The target is a DUF317 domain-containing protein.

Target sequence: MRPAFPSPPEPRFVPAGEHPLWDEALATVNRDLAATLPGQRPLCLIAYPADAHEDEQVYLALADGNAHGNSLEPTGSADWALWTIAEAAQDTITGCLWQAWPVCTLHGLGMHVGEESGRPVWSCAGGGRSGDPAHVRAAVGELDTVHRPHRPNRKRREDGRGR

Starting binder sequence: MRELFIRYRGFDFILVYDPEDFYFFLYAKPSDSPSPEFELVGEYNYPGILLYSFKSEEDMLRYIFFRMLRQDRRVRRLLA

Predicted structure:
Amino acid sequence: MRPAFPSPPEPRFVPAGEHPLWDEALATVNRDLAATLPGQRPLCLIAYPADAHEDEQVYLALADGNAHGNSLEPTGSADWALWTIAEAAQDTITGCLWQAWPVCTLHGLGMHVGEESGRPVWSCAGGGRSGDPAHVRAAVGELDTVHRPHRPNRKRREDGRGR
Amino acid sequence: MRELFIRYRGFDFILVYDPEDFYFFLYAKPSDSPSPEFELVGEYNYPGILLYSFKSEEDMLRYIFFRMLRQDRRVRRLLA
Repeated sequence: MRPAFPSPPEPRFVPAGEHPLWDEALATVNRDLAATLPGQRPLCLIAYPADAHEDEQVYLALADGNAHGNSLEPTGSADWALWTIAEAAQDTITGCLWQAWPVCTLHGLGMHVGEESGRPVWSCAGGGRSGDPAHVRAAVGELDTVHRPHRPNRKRREDGRGR
Repeated sequence: MRELFIRYRGFDFILVYDPEDFYFFLYAKPSDSPSPEFELVGEYNYPGILLYSFKSEEDMLRYIFFRMLRQDRRVRRLLA
């Protein structure tokens, strides 16, 4: 990279293989993205090269390279990588697309990365003023297990449909 | 302005935000310093935070604080 006048260098898309733990975490988070926002292309990594002042800076980004949030911090822990990528995905989607992600289907608001039994989960804080308790929706990467709407039971014709 | 005071790992932190624009500022000083002066150590604009569920404003502020500790390079260097 040539040091230049103040123009920052263009970032590059980071190919698979350069950051194995982030690649694994990204694949996991992209499963949740595909299950919940099927029209959204998978998230990816971009990098700004190192220079005299800073080491290489890697960001999570939309497929077109738009990013929002802090650069990713390296880790040797797969669970920490997953936590980091999941939070970065929320920053990227909320900051670039102006929507919460992932959304709790019971409460209609964005969820948070939490921990259950030592692994990252999607947690909803509940209904807030309604007093509904906080609850875990799924492990990160497993949102497809909870995005099937429950079909109304239909004895009613019979029942309170349209109640 | 709304704010949250947290003592953590030898530092006093104040996280401050304006509820009209959700720009968050994190200030810190060493807990054992006799000076009342805090220094700005992090900032983040997150107006989309209202799209997320929280039990209370304090819970939201604690969430933002710990997220900044995990992700903000300046804050991480302070606590290293």

All structures here are computed models of binder and target, and the binding outcomes are predictions drawn from them, not measurements.

## Round 1: L51H

When L51H is introduced into the starting binder, predicted binding declines. The binder's loop residue Leu51 lies against target Gln99 and Ala100 and forms a backbone hydrogen bond with target Gly110. Histidine keeps only the backbone bond, suggesting that a polar ring suits this loop less well than leucine. The starting design remains the current lead.

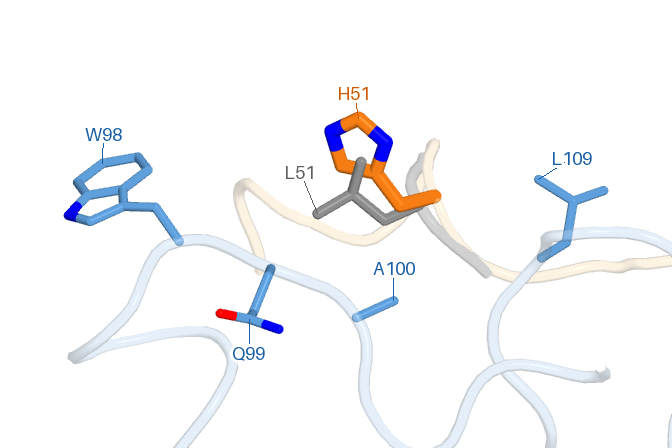
L51H, with the old side chain in gray, the new one in orange, and target Trp98, Gln99, Ala100 and Leu109 in blue. Here and below, any dashes link polar atoms that lie close in one sampled model; a bond that most other predictions lack is treated as absent in the text.

## Round 2: Y46Q and G48E

According to the prediction, Y46Q with G48E makes the binder worse at holding the target. In the binder's loop, Glu48 gains contact with target Thr94 and Trp98, but Gln46 gives up tyrosine's packing against Thr94. Binder Tyr44 and Gln71 also lose hydrogen bonds to target Asp91 and Glu87, respectively. The losses may outweigh the gain, and neither mutation is kept.

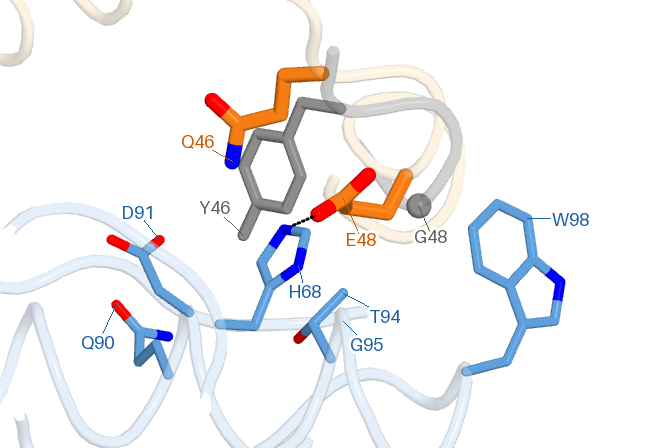
Y46Q and G48E near target Asp91, Thr94 and Trp98.

## Round 3: Q71R

The Q71R variant is expected to bind less strongly than the current lead. In the binder's first helix, position 71 trades a hydrogen bond to target Glu87 for contacts with target Asn70. Binder Tyr44, Tyr46 and Arg70 lose interactions with target Asp91, Thr94 and Trp83, respectively, so in this background arginine seems to unsettle the wider interface.

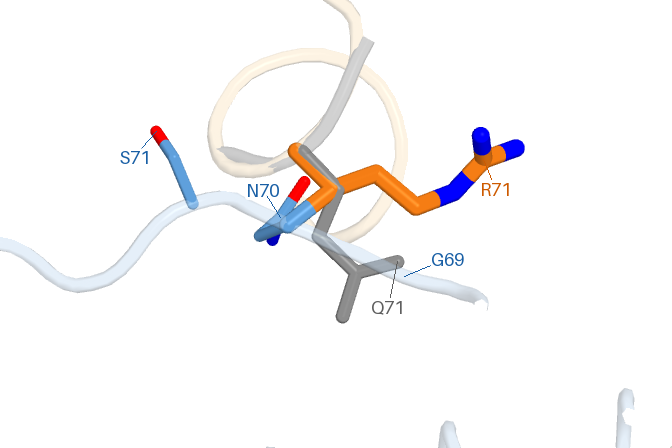
Q71R beside target Gly69, Asn70 and Ser71, with the old binder laid onto the new pose.

## Round 4: F54N and K55F

Carrying F54N and K55F, the binder underperforms the current lead in predicted binding. Its loop residue Phe54 originally rests against target His112, while Lys55 only grazes the target. The variant cannot be placed reliably, so the loss of aromatic packing is only a possible cause.

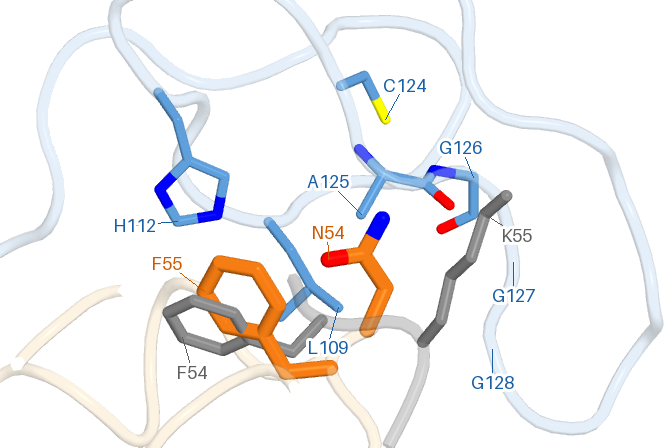
F54N and K55F laid onto the earlier pose, near target His112, Ala125 and Gly126.

## Round 5: K55R and Q71F

When K55R and Q71F enter the current lead, modeled binding weakens. Binder Arg55 gains hydrogen bonds to the backbone of target Ala125 and Asp132. Binder Phe71 lies against target Thr84 and Glu87 but cannot replace glutamine's hydrogen bond. A nonpolar ring beside a carboxylate may be costly, although the two mutations are not separated.

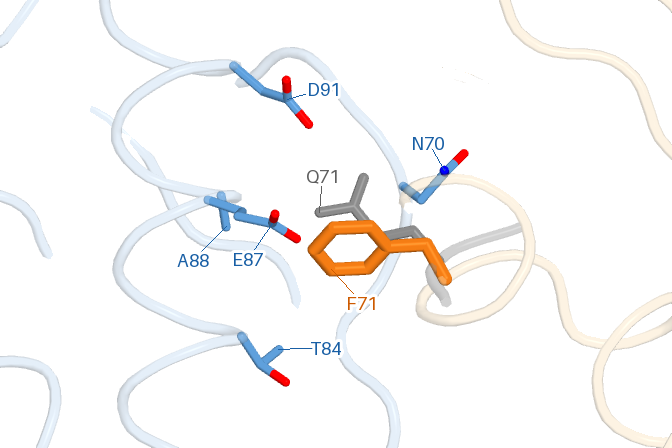
Q71F among target Asn70, Thr84, Glu87 and Asp91.

## Round 6: Y52R, S53Y, F54M and R73K

The prediction is that Y52R, S53Y, F54M and R73K make the binder far worse at holding the target. In the current lead, Tyr52 and Ser53 form hydrogen bonds with target Thr94, Trp101, Gly110, His112 and Ala125. Arg73, in the binder's second helix, makes a salt bridge with target Glu73. No dependable pose emerges for the variant, and the damage cannot be assigned to one mutation.

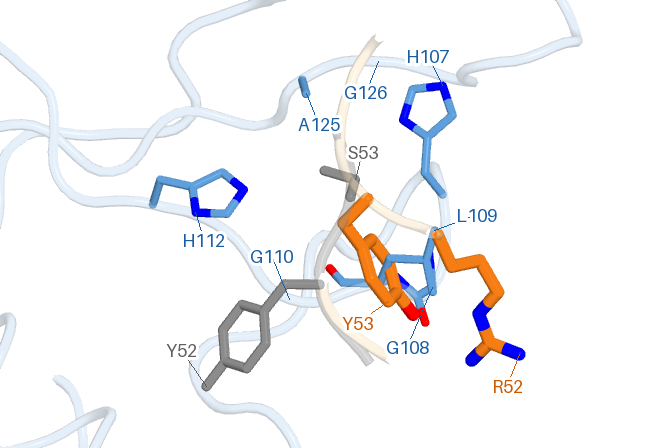
Y52R and S53Y laid onto the earlier pose, near target Leu109, Gly110 and His112.

## Round 7: S53D and R67E

The variant with S53D and R67E is predicted to bind much less strongly. Arg67, in the binder's first helix, normally pairs with target Asp91 and touches Glu87, so a glutamate would plausibly be repelled. Aspartate may also disrupt binder Ser53's hydrogen bonds to the target backbone. Both ideas are inferences, since the variant's placement is uncertain.

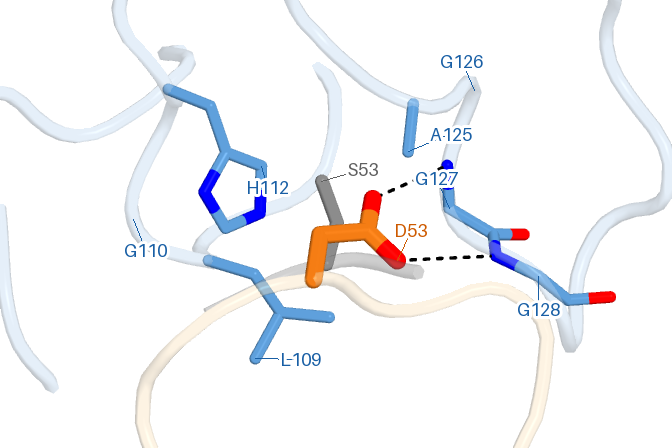
S53D near target Leu109, Gly110, His112 and Ala125.

## Round 8: L51H, Y52F, Y63N and R67Q

Here the binder carries L51H, Y52F, Y63N and R67Q, and it falls far behind the current lead in computed binding. It gives up Tyr52's hydrogen-bonding hydroxyl, Tyr63's ring against target His112, and Arg67's charge opposite target Asp91. No convincing complex forms in the model. L51H alone costs less, which suggests that the other mutations add to the harm.

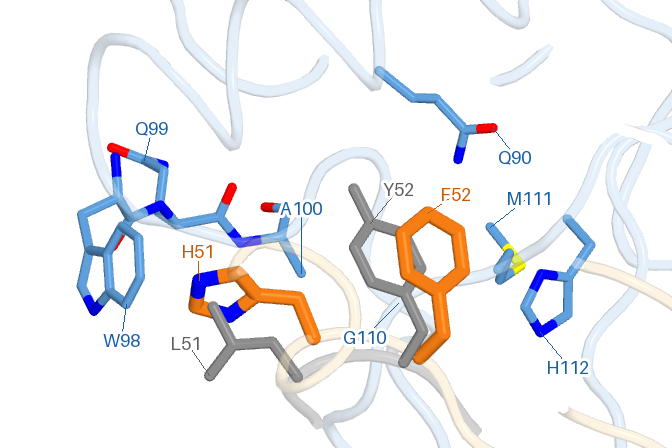
L51H and Y52F laid onto the earlier pose, near target Gln99, Ala100, Gly110 and His112.

## Round 9: Y44W, L51A, R70K and Q71M

When Y44W, L51A, R70K and Q71M are introduced, predicted binding drops sharply. In the current lead, Arg70 lies against target Trp80 and Trp83 while forming a salt bridge with Glu87. Lysine keeps the charge but lacks the flat guanidinium group that suits aromatic neighbors. The binder's hydrogen bonds from Tyr44 and Gln71 are also at risk, but without a reliable pose the cause stays open.

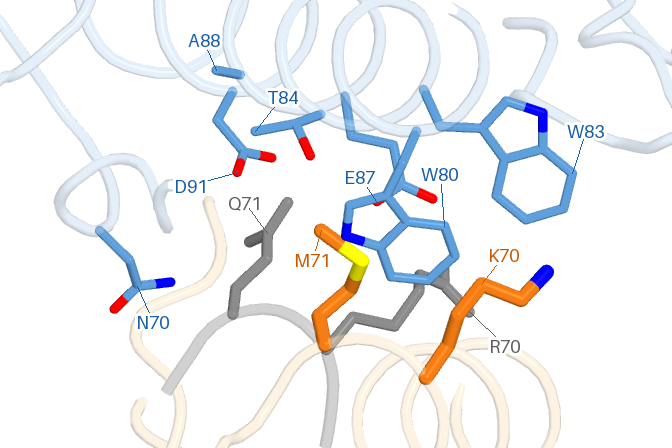
R70K and Q71M near target Trp80, Trp83 and Glu87.

## Round 10: K55V

According to the model, K55V loosens the binder's hold on the target. Binder Lys55 only brushes target Ala125 and Ala134, yet the valine variant has no well-defined placement. The contacts do not explain this result.

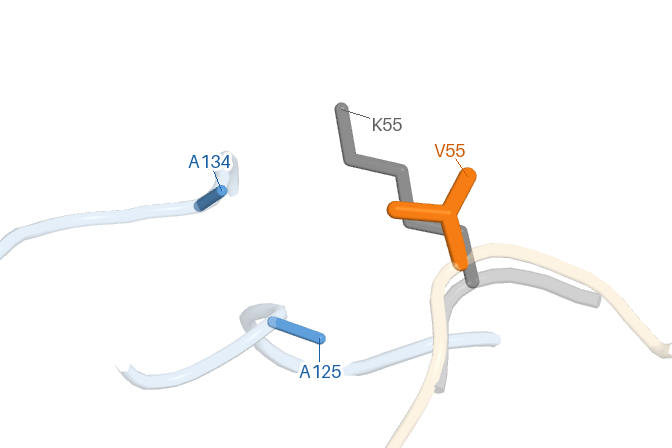
K55V laid onto the earlier pose, beside target Ala125 and Ala134.

## Round 11: Y52K

The Y52K variant is expected to bind far less strongly than the current lead, still the starting design. Binder Tyr52 nestles among target Ala100, Gly110, Met111 and His112 and hydrogen-bonds to target Thr94 and the Trp101 backbone. With lysine, no trustworthy pose remains. This single mutation suggests that the site favors a ring with a polar tip over a flexible, charged chain.

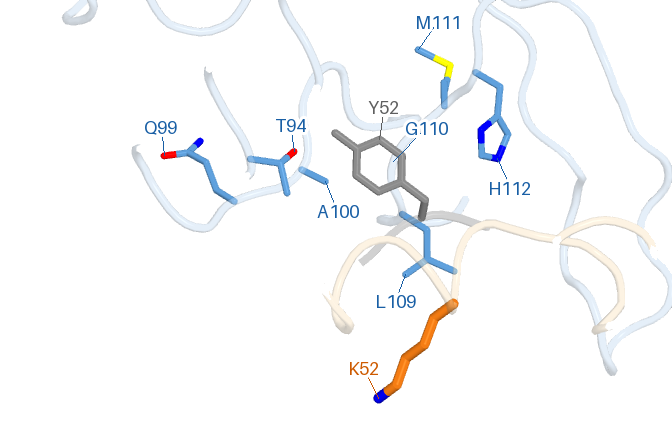
Y52K laid onto the earlier pose, among target Thr94, Ala100, Met111 and His112.

## Round 12: Y46F and G48L

With Y46F and G48L, the binder outperforms the current lead in predicted binding. Binder Phe46 preserves the contact with target Thr94, and Leu48 reaches target Thr94, Trp98 and Gln99, where glycine offers almost nothing. Elsewhere, binder Asn45 and Ser53 gain packing while Leu51 and Tyr52 lose some. Leucine's nonpolar bulk is a plausible source of the gain, though it is not tested alone. Both mutations are carried forward.

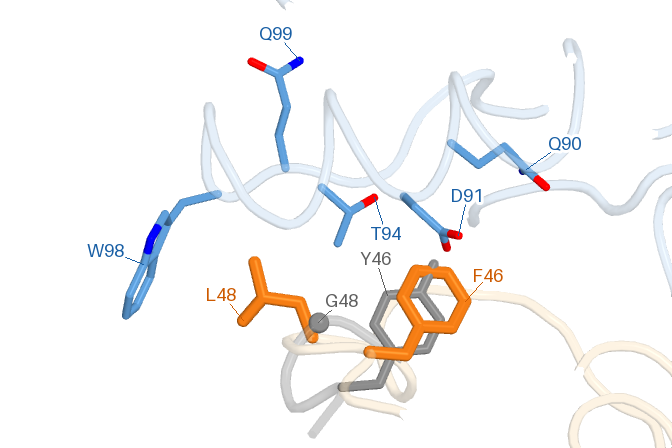
Y46F and G48L near target Thr94, Trp98 and Gln99.

## Round 13: L48A and Q71N

When L48A and Q71N are introduced into this new lead, computed binding declines steeply. Binder Asn71 retains the hydrogen bond to target Glu87, whereas Ala48 loses target Trp98 and Gln99 and scarcely reaches Thr94. That points toward the missing leucine, although Q71N may contribute.

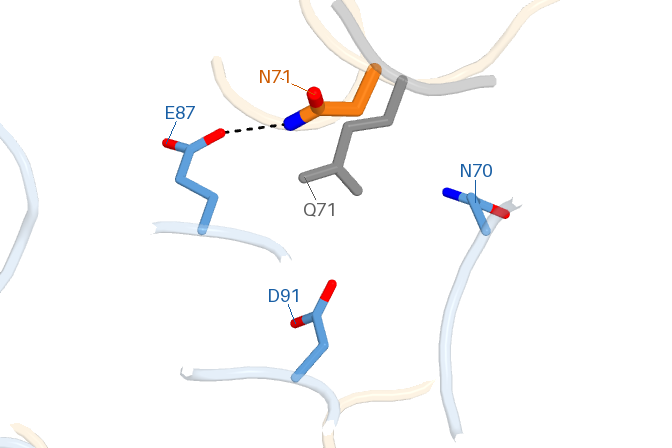
Q71N beside target Asn70, Glu87 and Asp91.

## Round 14: N45H

According to the prediction, N45H leaves the binder about as good at holding the target as before. On the binder's fourth strand, histidine keeps asparagine's packing and backbone hydrogen bond with target His68 but loses the side-chain hydrogen bond. That bond appears dispensable, and the current lead is unchanged.

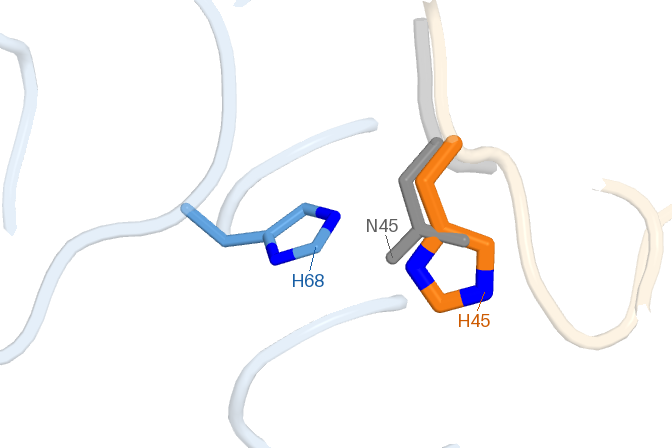
N45H beside target His68.

## Round 15: L51A

The L51A variant is predicted to bind much more weakly. In the current lead, Leu51's only clear contact is its backbone hydrogen bond with target Gly110. Alanine could make that bond too, yet the variant cannot be positioned with confidence. The contacts do not account for this; perhaps leucine helps shape the binder's loop.

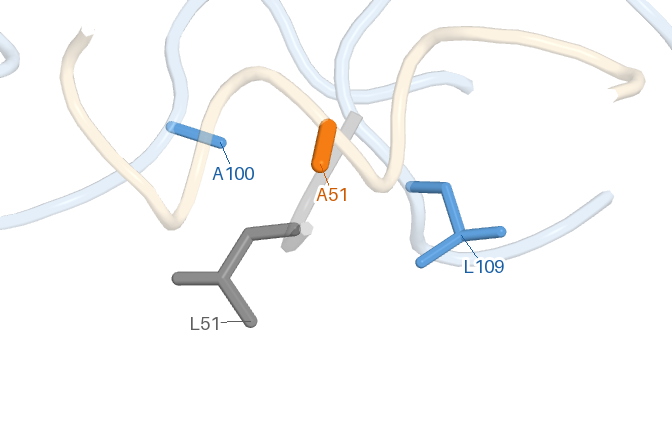
L51A laid onto the earlier pose, near target Ala100 and Leu109.

## Round 16: N45H, F54Y, Q71R and D72I

Bearing N45H, F54Y, Q71R and D72I, the binder surpasses the current lead in modeled binding. Binder Arg71 replaces a hydrogen bond to target Glu87 with packing against Glu87 and Ala88 and a salt bridge to Asp91. Binder His45 rests against target His68 without asparagine's hydrogen bonds, Tyr54 eases away from target His112, and Ile72 only skims target Asn70.

The salt bridge may help, but Q71R alone is unfavorable in round 3, where it makes different contacts. Its value seems to depend on the surrounding sequence, and no single mutation can take the credit. All four are carried forward.

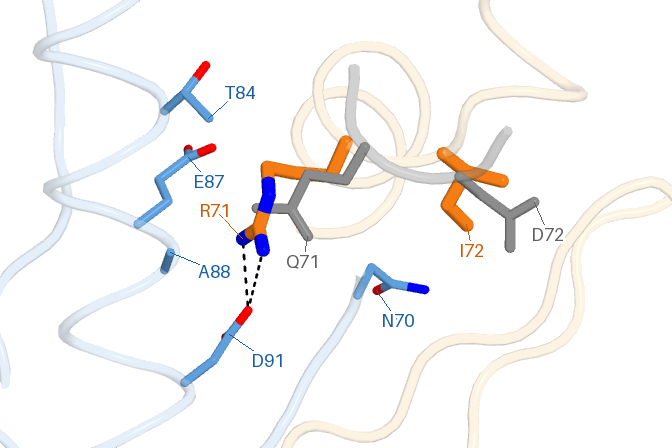
Q71R and D72I near target Asn70, Glu87, Ala88 and Asp91.

## Round 17: E43H, L51F, R71H and R76K

When E43H, L51F, R71H and R76K are added, predicted binding falls a long way. They replace the binder's sensitive Leu51, its Arg71 opposite target Asp91, and its Arg76 against target Glu73, while binder Glu43 has little contact to lose. The variant's pose is too uncertain to show which loss matters most, and none of these mutations is kept.

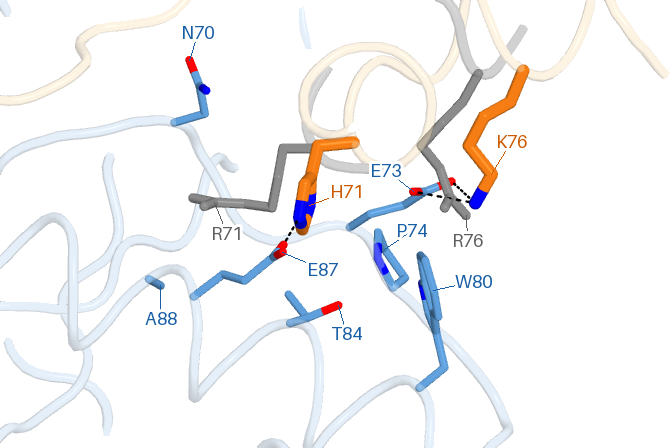
R71H and R76K near target Asn70, Glu73 and Glu87.

## Round 18: Y63R

According to the prediction, Y63R makes the binder better at holding the target. At this position in the binder's first helix, tyrosine and arginine both lie against target His112, so the contacts do not explain the gain. Added positive charge may complement the target's acidic residues at longer range. The mutation joins the current lead.

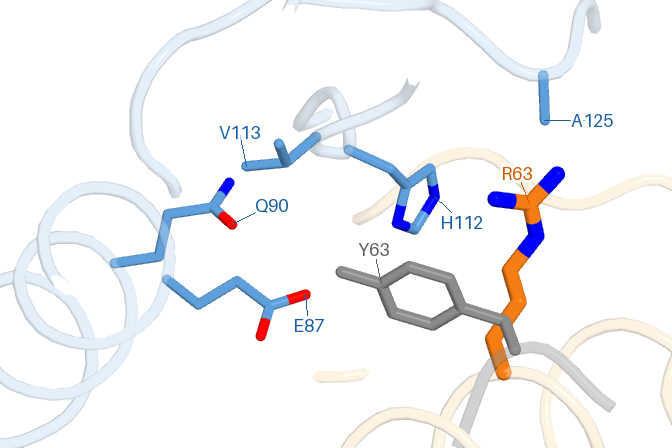
Y63R near target Glu87, Gln90 and His112.

## What the predictions favor

The best design overall comes from round 18 and carries N45H, Y46F, G48L, F54Y, Y63R, Q71R and D72I. It is predicted to bind far better than the starting binder, and its interface is modeled with confidence.

Final binder sequence: MRELFIRYRGFDFILVYDPEDFYFFLYAKPSDSPSPEFELVGEYHFPLILLYSYKSEEDMLRRIFFRMLRRIRRVRRLLA

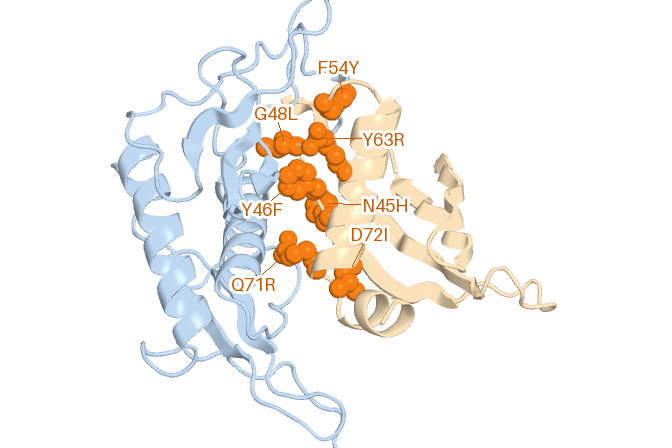
The whole final complex, with the target in pale blue, the binder in pale orange, and side chains that differ from the start as orange spheres.

The predictions favor a binder loop that combines nonpolar bulk with hydrogen bonds to the target backbone. Leucine at binder position 48 covers target Thr94, Trp98 and Gln99, and leucine at 51 is preferred to histidine or alanine. Binder Tyr52 supplies a ring and hydroxyl near target Thr94 and His112, while the small, polar Ser53 bonds to target Gly110 and Ala125. On the preceding strand, binder Tyr44 bonds to target Asp91, and either asparagine or histidine at 45 suits target His68.

Along the binder's helices, the predictions favor arginine. Binder Arg67 and Arg71 pair with target Asp91, Arg70 with target Glu87 beside Trp80 and Trp83, and Arg73 with target Glu73. Arginine is also preferred to tyrosine at binder position 63, against target His112, whereas at 71 it succeeds only alongside other mutations.

The clearest binder changes to avoid are shrinking Leu51 or making it polar, replacing Tyr52 with lysine, and putting valine at 55. Combined mutations also argue, less directly, against trimming Leu48 or placing acidic side chains at 53 and 67.